Side-chain swaps in an antibody Fv against a bAvd-like domain-containing protein

The target was a bAvd-like domain-containing protein from Cyanophyceae.

Target sequence: MPIIERLPKIHKFSLGDRIINQLYDLLEGLIKAKYAKNKLPQLESLNTELDILRYQTRMLLDFNKISVERYEYAIKLLDEIGIELGGWIKKQREREK

Starting Fv, with heavy (HC) and light (LC) chains each numbered sequentially: VH: QVQLQESGPGLVKPSETLSLTCTVSGFPVNSNSLHWVRQAPGKGLEWLGVIFFDGYTHYNTPFTSRLTISVDTSKNQFSLKLSSVTAADTAVYYCARHNGAGFDHWGQGTLVTVSS VL: EIVLTQSPDFQSVTPKEKVTITCRASQSVDIYLHWYQQKPDQSPKLLIKHISTLDSGIPSRFSGSGSGTDFTLTINSLEAEDAATYYCQQTSLFPITFGQGTKLEIK

Predicted structure:
Amino acid sequence: MPIIERLPKIHKFSLGDRIINQLYDLLEGLIKAKYAKNKLPQLESLNTELDILRYQTRMLLDFNKISVERYEYAIKLLDEIGIELGGWIKKQREREK
Amino acid sequence: QVQLQESGPGLVKPSETLSLTCTVSGFPVNSNSLHWVRQAPGKGLEWLGVIFFDGYTHYNTPFTSRLTISVDTSKNQFSLKLSSVTAADTAVYYCARHNGAGFDHWGQGTLVTVSS
Amino acid sequence: EIVLTQSPDFQSVTPKEKVTITCRASQSVDIYLHWYQQKPDQSPKLLIKHISTLDSGIPSRFSGSGSGTDFTLTINSLEAEDAATYYCQQTSLFPITFGQGTKLEIK
Repeated sequence: MPIIERLPKIHKFSLGDRIINQLYDLLEGLIKAKYAKNKLPQLESLNTELDILRYQTRMLLDFNKISVERYEYAIKLLDEIGIELGGWIKKQREREK
Repeated sequence: QVQLQESGPGLVKPSETLSLTCTVSGFPVNSNSLHWVRQAPGKGLEWLGVIFFDGYTHYNTPFTSRLTISVDTSKNQFSLKLSSVTAADTAVYYCARHNGAGFDHWGQGTLVTVSS
Repeated sequence: EIVLTQSPDFQSVTPKEKVTITCRASQSVDIYLHWYQQKPDQSPKLLIKHISTLDSGIPSRFSGSGSGTDFTLTINSLEAEDAATYYCQQTSLFPITFGQGTKLEIK
């Protein structure tokens, strides 16, 4: 699952402690969803948490806690994770029809 | 080849809205953060604001009530609207791309004069 | 707001001489300092990014140095086409700011 490989790269840019905790919660949730019998509720919850993480990262930028360059890199990686998670949700919905 | 090109009216009346478009080629308009910078005649560079590729915008403090930056992905363009202009808004307006470090590509600039 | 103060405002220089331009930030900008060249009636051109890294295609006579709040652009052996106005820029904090500029002219 490519999402798990991307999470350490986000950490490399020294994001704030709250965002680091949210990234680890995202990783934990992705692992739980892999083994869940009913995956769809877990996947949809993770998509919400990813969106919360996007807003938290914007707050760091607005409060001058990360540079423009770090924000651009972080949001690009979060967008890639979101695309992959969205695809997983779509496939799971098709399987449960 | 990465290119940015500003377009819009060169003359705007006081109290009206200055409207500019930056046409981008060589990369998708939603793949980088994109900035507006202006330079009054004989003066230095003044950063106006940014639109990030996720649609988030941030404006320099003096412009927060007057400035709107938006993107049109179907035309590969982003735009600037500055309302309630005065003679102090007379400047050359540049669009610029940020690609990881500094502004690596700039448009040619367009002079906008605010005059009766 | 981070104020960038350049020195000198203006310098008249002889070809082949070494030129030094300074930029002082009102607070630390970490590595997020960049240098631009602007020739008359042209848009700015990125020279140096992250203090000391030359942008693609920039001649090696240009170099940058410094840390924290004090930064220097150096032109080793000035050429006639280097007559321009030079700006430092910080991208550490919003608002993004530029120095006031340093104009170089050829004697």

All structures and outcomes here were predicted computationally, and none was tested by experiment.

1. HC H98M raised computed binding and gave the new parent, the design on which further swaps were made. In CDR-H3, His98 had rested against target Glu69 and hydrogen-bonded to target Glu72. Methionine packed against both, and the backbones of HC Gly100 and Gly102 picked up hydrogen bonds to these glutamates. A flexible, nonpolar side chain may have let the loop settle more comfortably.

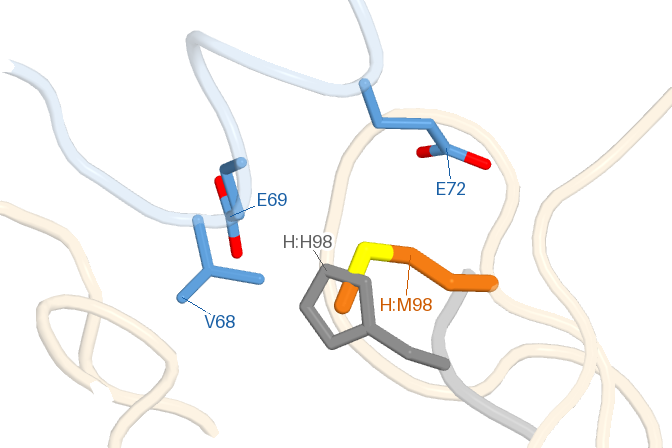
HC H98M, with the old side chain in gray, the new one in orange, and target Val68, Glu69 and Glu72 in blue. Throughout, dashed lines are the polar contacts of just the one model drawn; the text follows the consensus of the predictions, so the two can differ.

2. With HC F53S and LC L93Q, predicted affinity increased, and both swaps were kept. In CDR-H2, Phe53 had lain across target Ile75, Lys76 and Asp79, whereas serine hydrogen-bonded to Asp79, plausibly a better match for this largely charged patch. Nearby, HC Phe52 gained packing against target Leu61 and Val68. LC Gln93 in CDR-L3 touched target Asn64 as leucine had. Neither swap was tried alone, so the credit could not be divided.

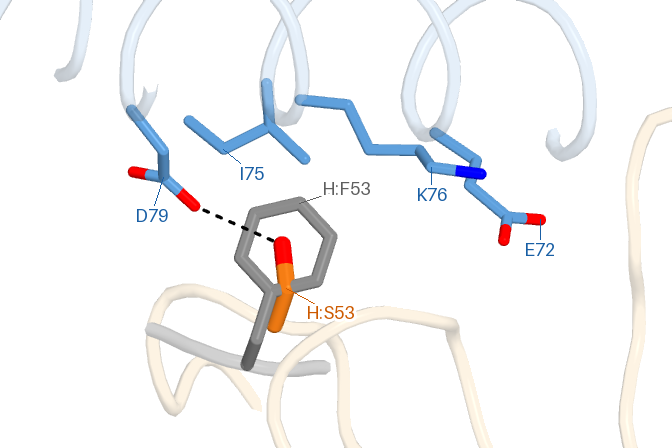
HC F53S beside target Glu72, Ile75, Lys76 and Asp79.

3. HC N99D left computed binding about level, and the parent stayed. Asn99 in CDR-H3 had only grazed target Glu72 and Lys76, while aspartate formed a salt bridge with the lysine. The cost of drawing charged groups out of water may have cancelled the attraction.

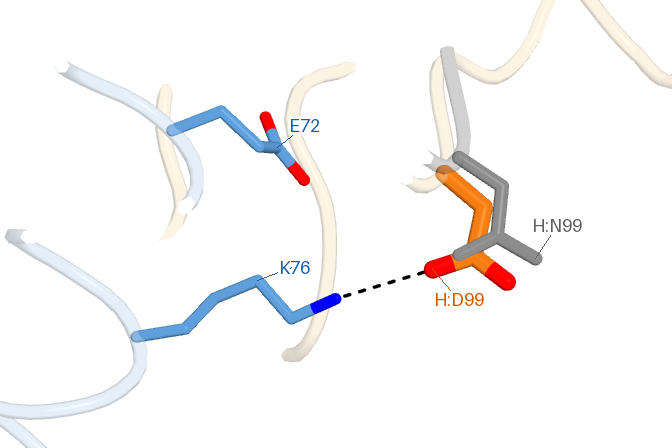
HC N99D with target Glu72 and Lys76.

4. The predicted effect of HC A101S with LC Y32F was neutral, so neither was retained. HC residue 101 remained at the fringe of target Glu69. In CDR-L1, removing the tyrosine hydroxyl cost a hydrogen bond to target Ser67, but the ring still lay against target Ser67 and Glu69 and now met Arg70 too. The ring seemed to matter more than its hydroxyl.

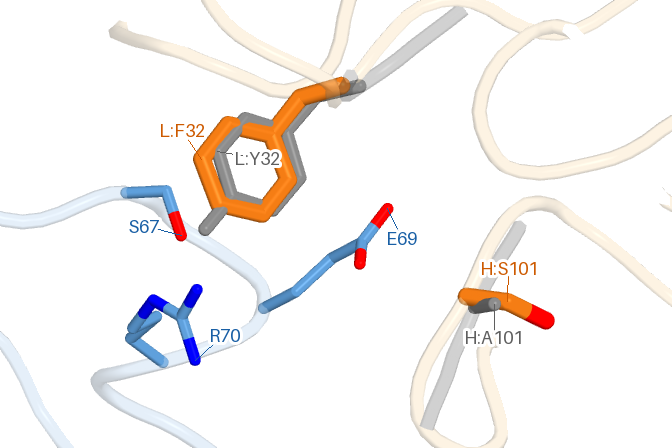
LC Y32F and HC A101S near target Ser67, Glu69 and Arg70.

5. Combining HC S33Y, M98S and N99D with LC S92Y made a far poorer predicted binder, which was dropped. In the parent, HC Ser33 in CDR-H1 hydrogen-bonded to target Glu72, and HC Met98 covered target Val68, Glu69 and Glu72. The variant could not be placed reliably on the target, leaving no new contacts to interpret. Since N99D alone had been neutral, suspicion fell on the two bulky tyrosines and the loss of methionine.

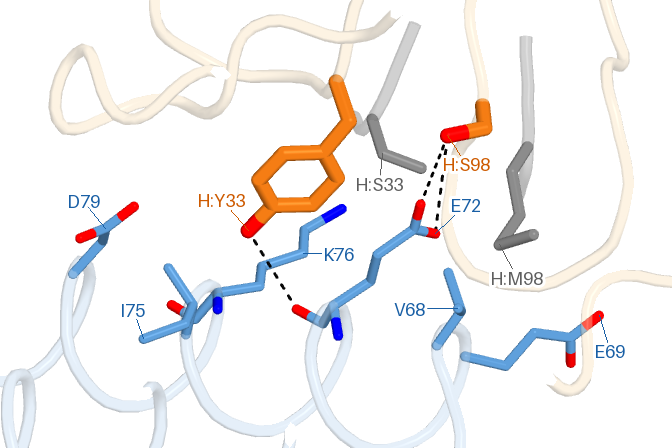
HC S33Y and M98S with target Val68, Glu69, Glu72, Ile75, Lys76 and Asp79.

6. Computed binding went down with HC D54V and Y56T plus LC H50K and S92L, and the parent was unchanged. In CDR-H2, valine gave up Asp54's salt bridge to target Arg58 and hydrogen bond to target Tyr71. Threonine lost Tyr56's broad packing and its hydrogen bond to target Asp62. In CDR-L2, lysine hardly reached target Glu69, which His50 had hydrogen-bonded. LC Leu92 added contacts with target Ser67 and Val68, but the combined losses apparently outweighed them.

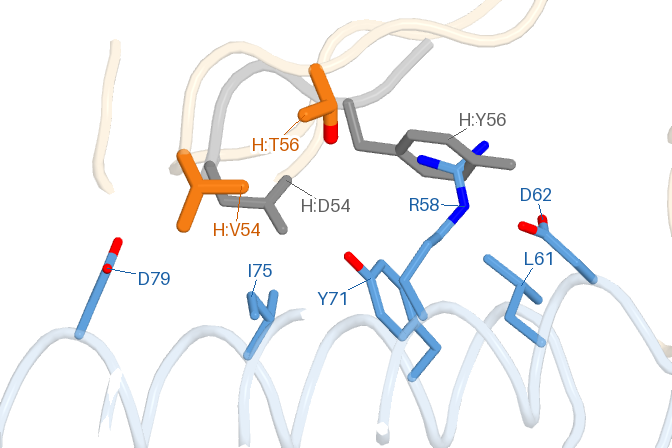
HC D54V and Y56T among target Arg58, Leu61, Asp62, Tyr71, Ile75 and Asp79.

7. HC S33A with LC Y32F made no clear difference to predicted affinity and was set aside. HC Ala33 packed against target Glu72 where serine had hydrogen-bonded, and LC Phe32 behaved as in step 4. A backbone hydrogen bond from HC Gly100 to that glutamate returned, perhaps offsetting the lost polar contacts.

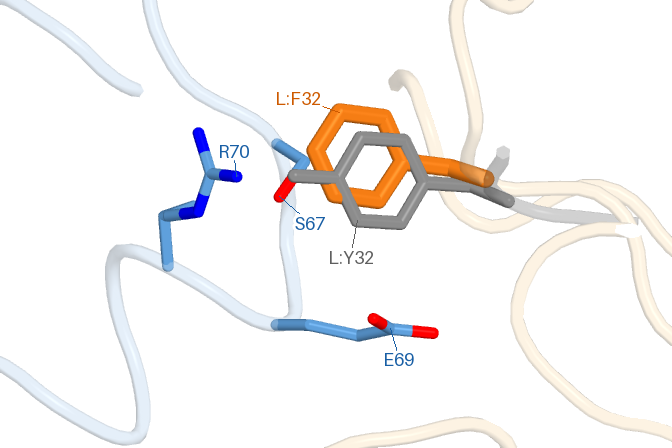
LC Y32F next to target Ser67, Glu69 and Arg70.

8. LC I96W sharply decreased predicted affinity and was rejected. Both side chains touched target Val68 from CDR-L3, but with tryptophan present, HC Met98 lost its packing against target Val68 and Glu72, and HC Asn32 lost a hydrogen bond to the latter. The large indole probably crowded the area where the two antibody chains met the target.

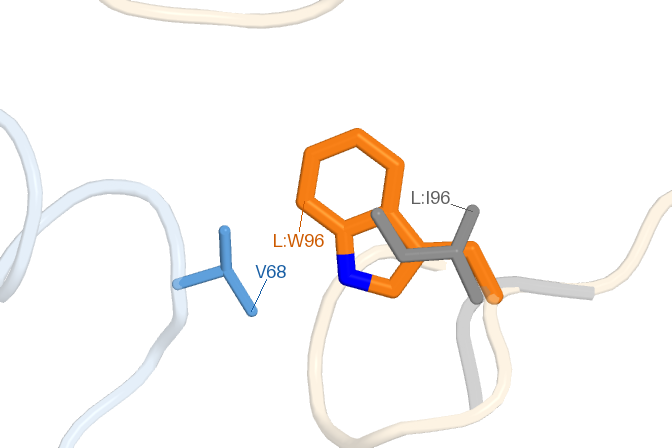
LC I96W and target Val68.

9. After HC M98L, computed binding was essentially the same, so methionine remained. Leucine kept the packing against target Glu69 and Glu72, though not Val68. Together with step 1, this suggested that a medium-sized nonpolar side chain suited the position and that reaching the valine was optional.

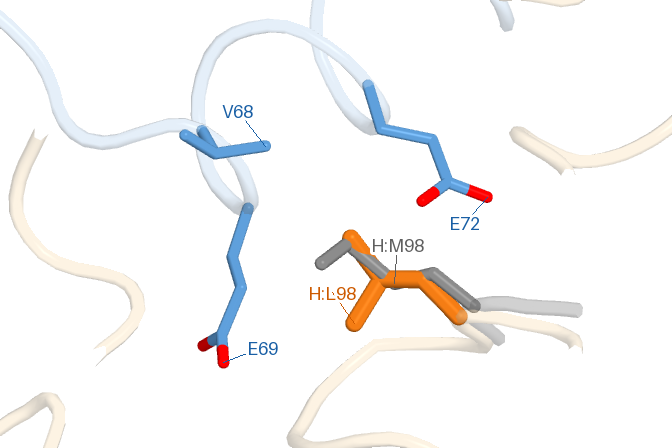
HC M98L alongside target Val68, Glu69 and Glu72.

10. LC F94L produced a better predicted binder, which became the parent. Leucine in CDR-L3 sat against target Leu61 and Val68, just as phenylalanine had. Elsewhere, HC Phe52 reached target Ile75, and HC Ser33 lost its backbone hydrogen bond to target Glu72. The smaller side chain may have fitted this hydrophobic patch more easily, but the contacts did not clearly explain the gain.

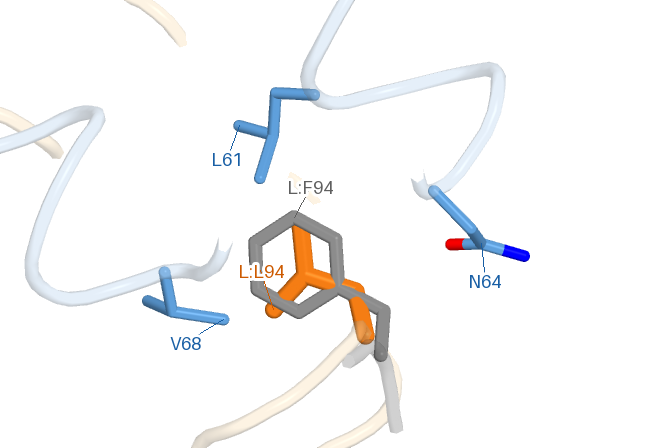
LC F94L with target Leu61, Asn64 and Val68.

11. HC S33Y and M98H together with LC H34Y and Q93S had a negative predicted effect and were discarded. HC Tyr33 spread over target Val68, Glu69 and Glu72, the surface Met98 had covered, while HC His98 made little contact. Both LC replacements kept their predecessors' partners, although LC Thr91 and HC Gly102 lost hydrogen bonds to target Glu69. Undoing step 1 was a likely contributor, but no swap was isolated here.

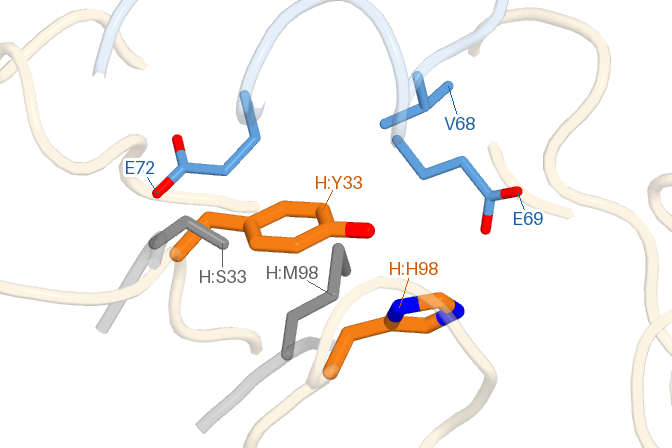
HC S33Y and M98H by target Val68, Glu69 and Glu72.

12. HC F52I was expected to reduce affinity greatly, and the parent stood. From CDR-H2, Phe52 had spanned target Leu61, Val68, Tyr71 and Ile75, of which isoleucine reached only Tyr71. HC Tyr56 and Met98 also lost some packing. Hydrophobicity alone seemed insufficient, with this patch calling for the reach and flat face of a ring.

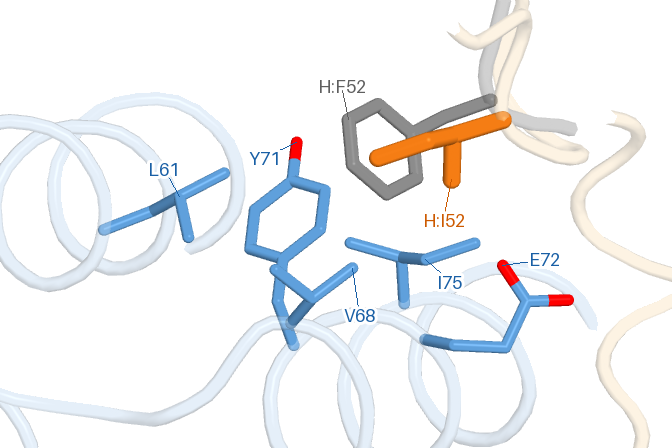
HC F52I amid target Leu61, Val68, Tyr71, Glu72 and Ile75.

13. Predicted affinity held steady with HC S33A and LC S92N, which were not carried forward. Alanine again traded a hydrogen bond to target Glu72 for packing. In CDR-L3, Asn92 only skimmed target Ile66, Ser67 and Val68, as serine had, so there was probably little to gain or lose.

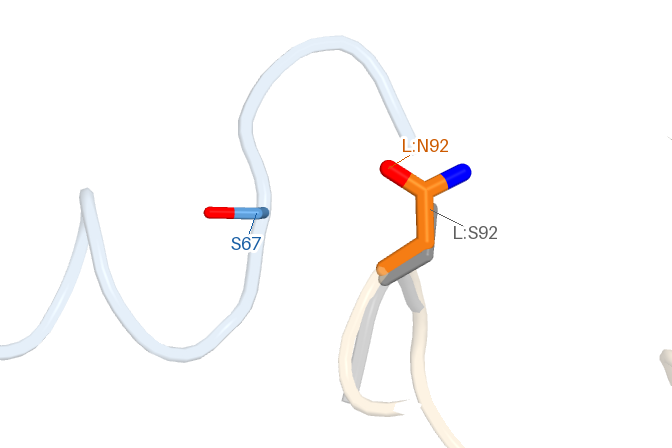
LC S92N near target Ser67.

14. Pairing HC S33A with HC T57I had no appreciable predicted effect, and the parent was retained. Ala33 leaned on target Glu72 and hydrogen-bonded to it through the backbone, apparently an even exchange for the serine hydroxyl. At HC position 57 in CDR-H2, neither side chain made lasting contact with the target.

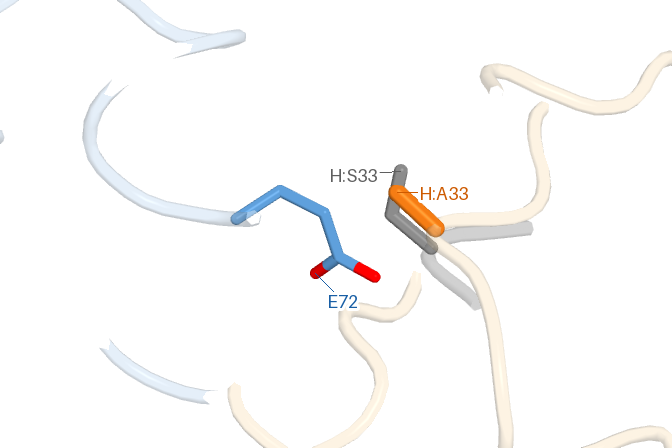
HC S33A beside target Glu72.

15. Computed binding went up with HC S33A, T57I and H58R plus LC T91V, and all four were kept. HC His58 in CDR-H2 had lacked a stable partner, whereas arginine formed a salt bridge with target Asp62. In CDR-L3, Val91 gave up threonine's hydrogen bond to target Glu69, but kept the backbone hydrogen bond with target Val68 and added packing against it. HC Ala33 and Ile57 behaved as in step 14, where they had been neutral, so the gain probably came from H58R, T91V or both.

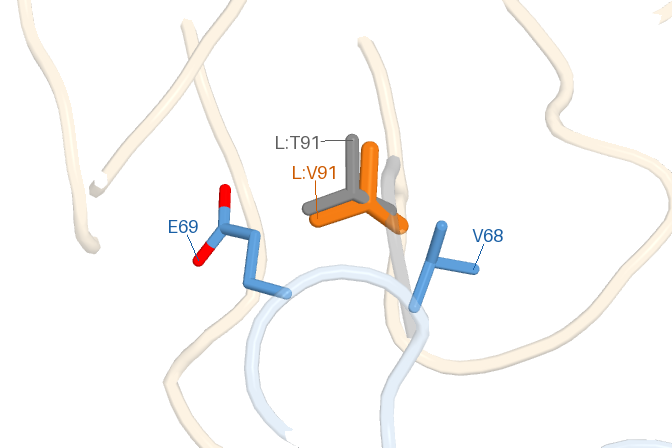
LC T91V with target Val68 and Glu69.

The design from step 15 was the best overall and a far better predicted binder than the start. It carried HC S33A, F53S, T57I, H58R and H98M, and LC T91V, L93Q and F94L.

Final sequence: VH: QVQLQESGPGLVKPSETLSLTCTVSGFPVNSNALHWVRQAPGKGLEWLGVIFSDGYIRYNTPFTSRLTISVDTSKNQFSLKLSSVTAADTAVYYCARMNGAGFDHWGQGTLVTVSS VL: EIVLTQSPDFQSVTPKEKVTITCRASQSVDIYLHWYQQKPDQSPKLLIKHISTLDSGIPSRFSGSGSGTDFTLTINSLEAEDAATYYCQQVSQLPITFGQGTKLEIK

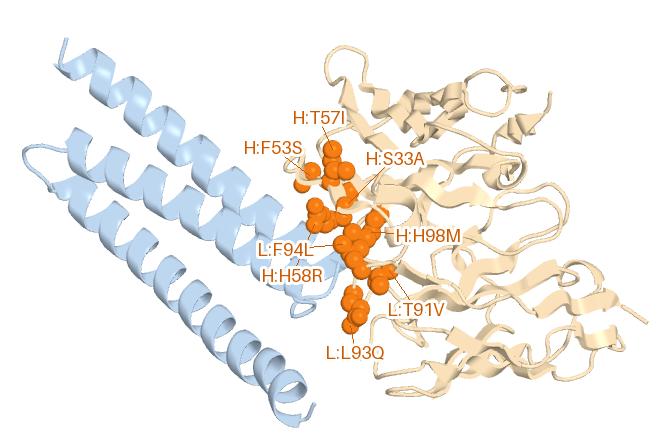
The whole final complex, with the target in pale blue, the Fv in pale orange and the side chains that differ from the start as orange spheres.

Against this target, the predictions favored well-fitted hydrophobic cover for target Leu61, Val68 and Tyr71: an aromatic ring at HC 52, with moderate aliphatic side chains at LC 94, LC 96 and possibly LC 91. At HC 98 they favored methionine or leucine lying against target Glu69 and Glu72, while backbone groups, HC Ser53, and LC His34 and His50 supplied hydrogen bonds to those glutamates. Around this core, the preferred designs placed HC Asp54 opposite target Arg58, HC Tyr56 and Arg58 opposite target Asp62, and a small polar residue at HC 53, although that evidence came from combined swaps.

Serine and alanine served about equally at HC 33, as did tyrosine and phenylalanine at LC 32, and an extra salt bridge from HC 99 brought no predicted benefit. The clearest things to avoid were isoleucine in place of the HC 52 ring and tryptophan at LC 96. The predictions also disfavored combinations that put tyrosine at HC 33 and a polar residue at HC 98, or that stripped the polar contacts of HC Asp54, HC Tyr56 and LC His50.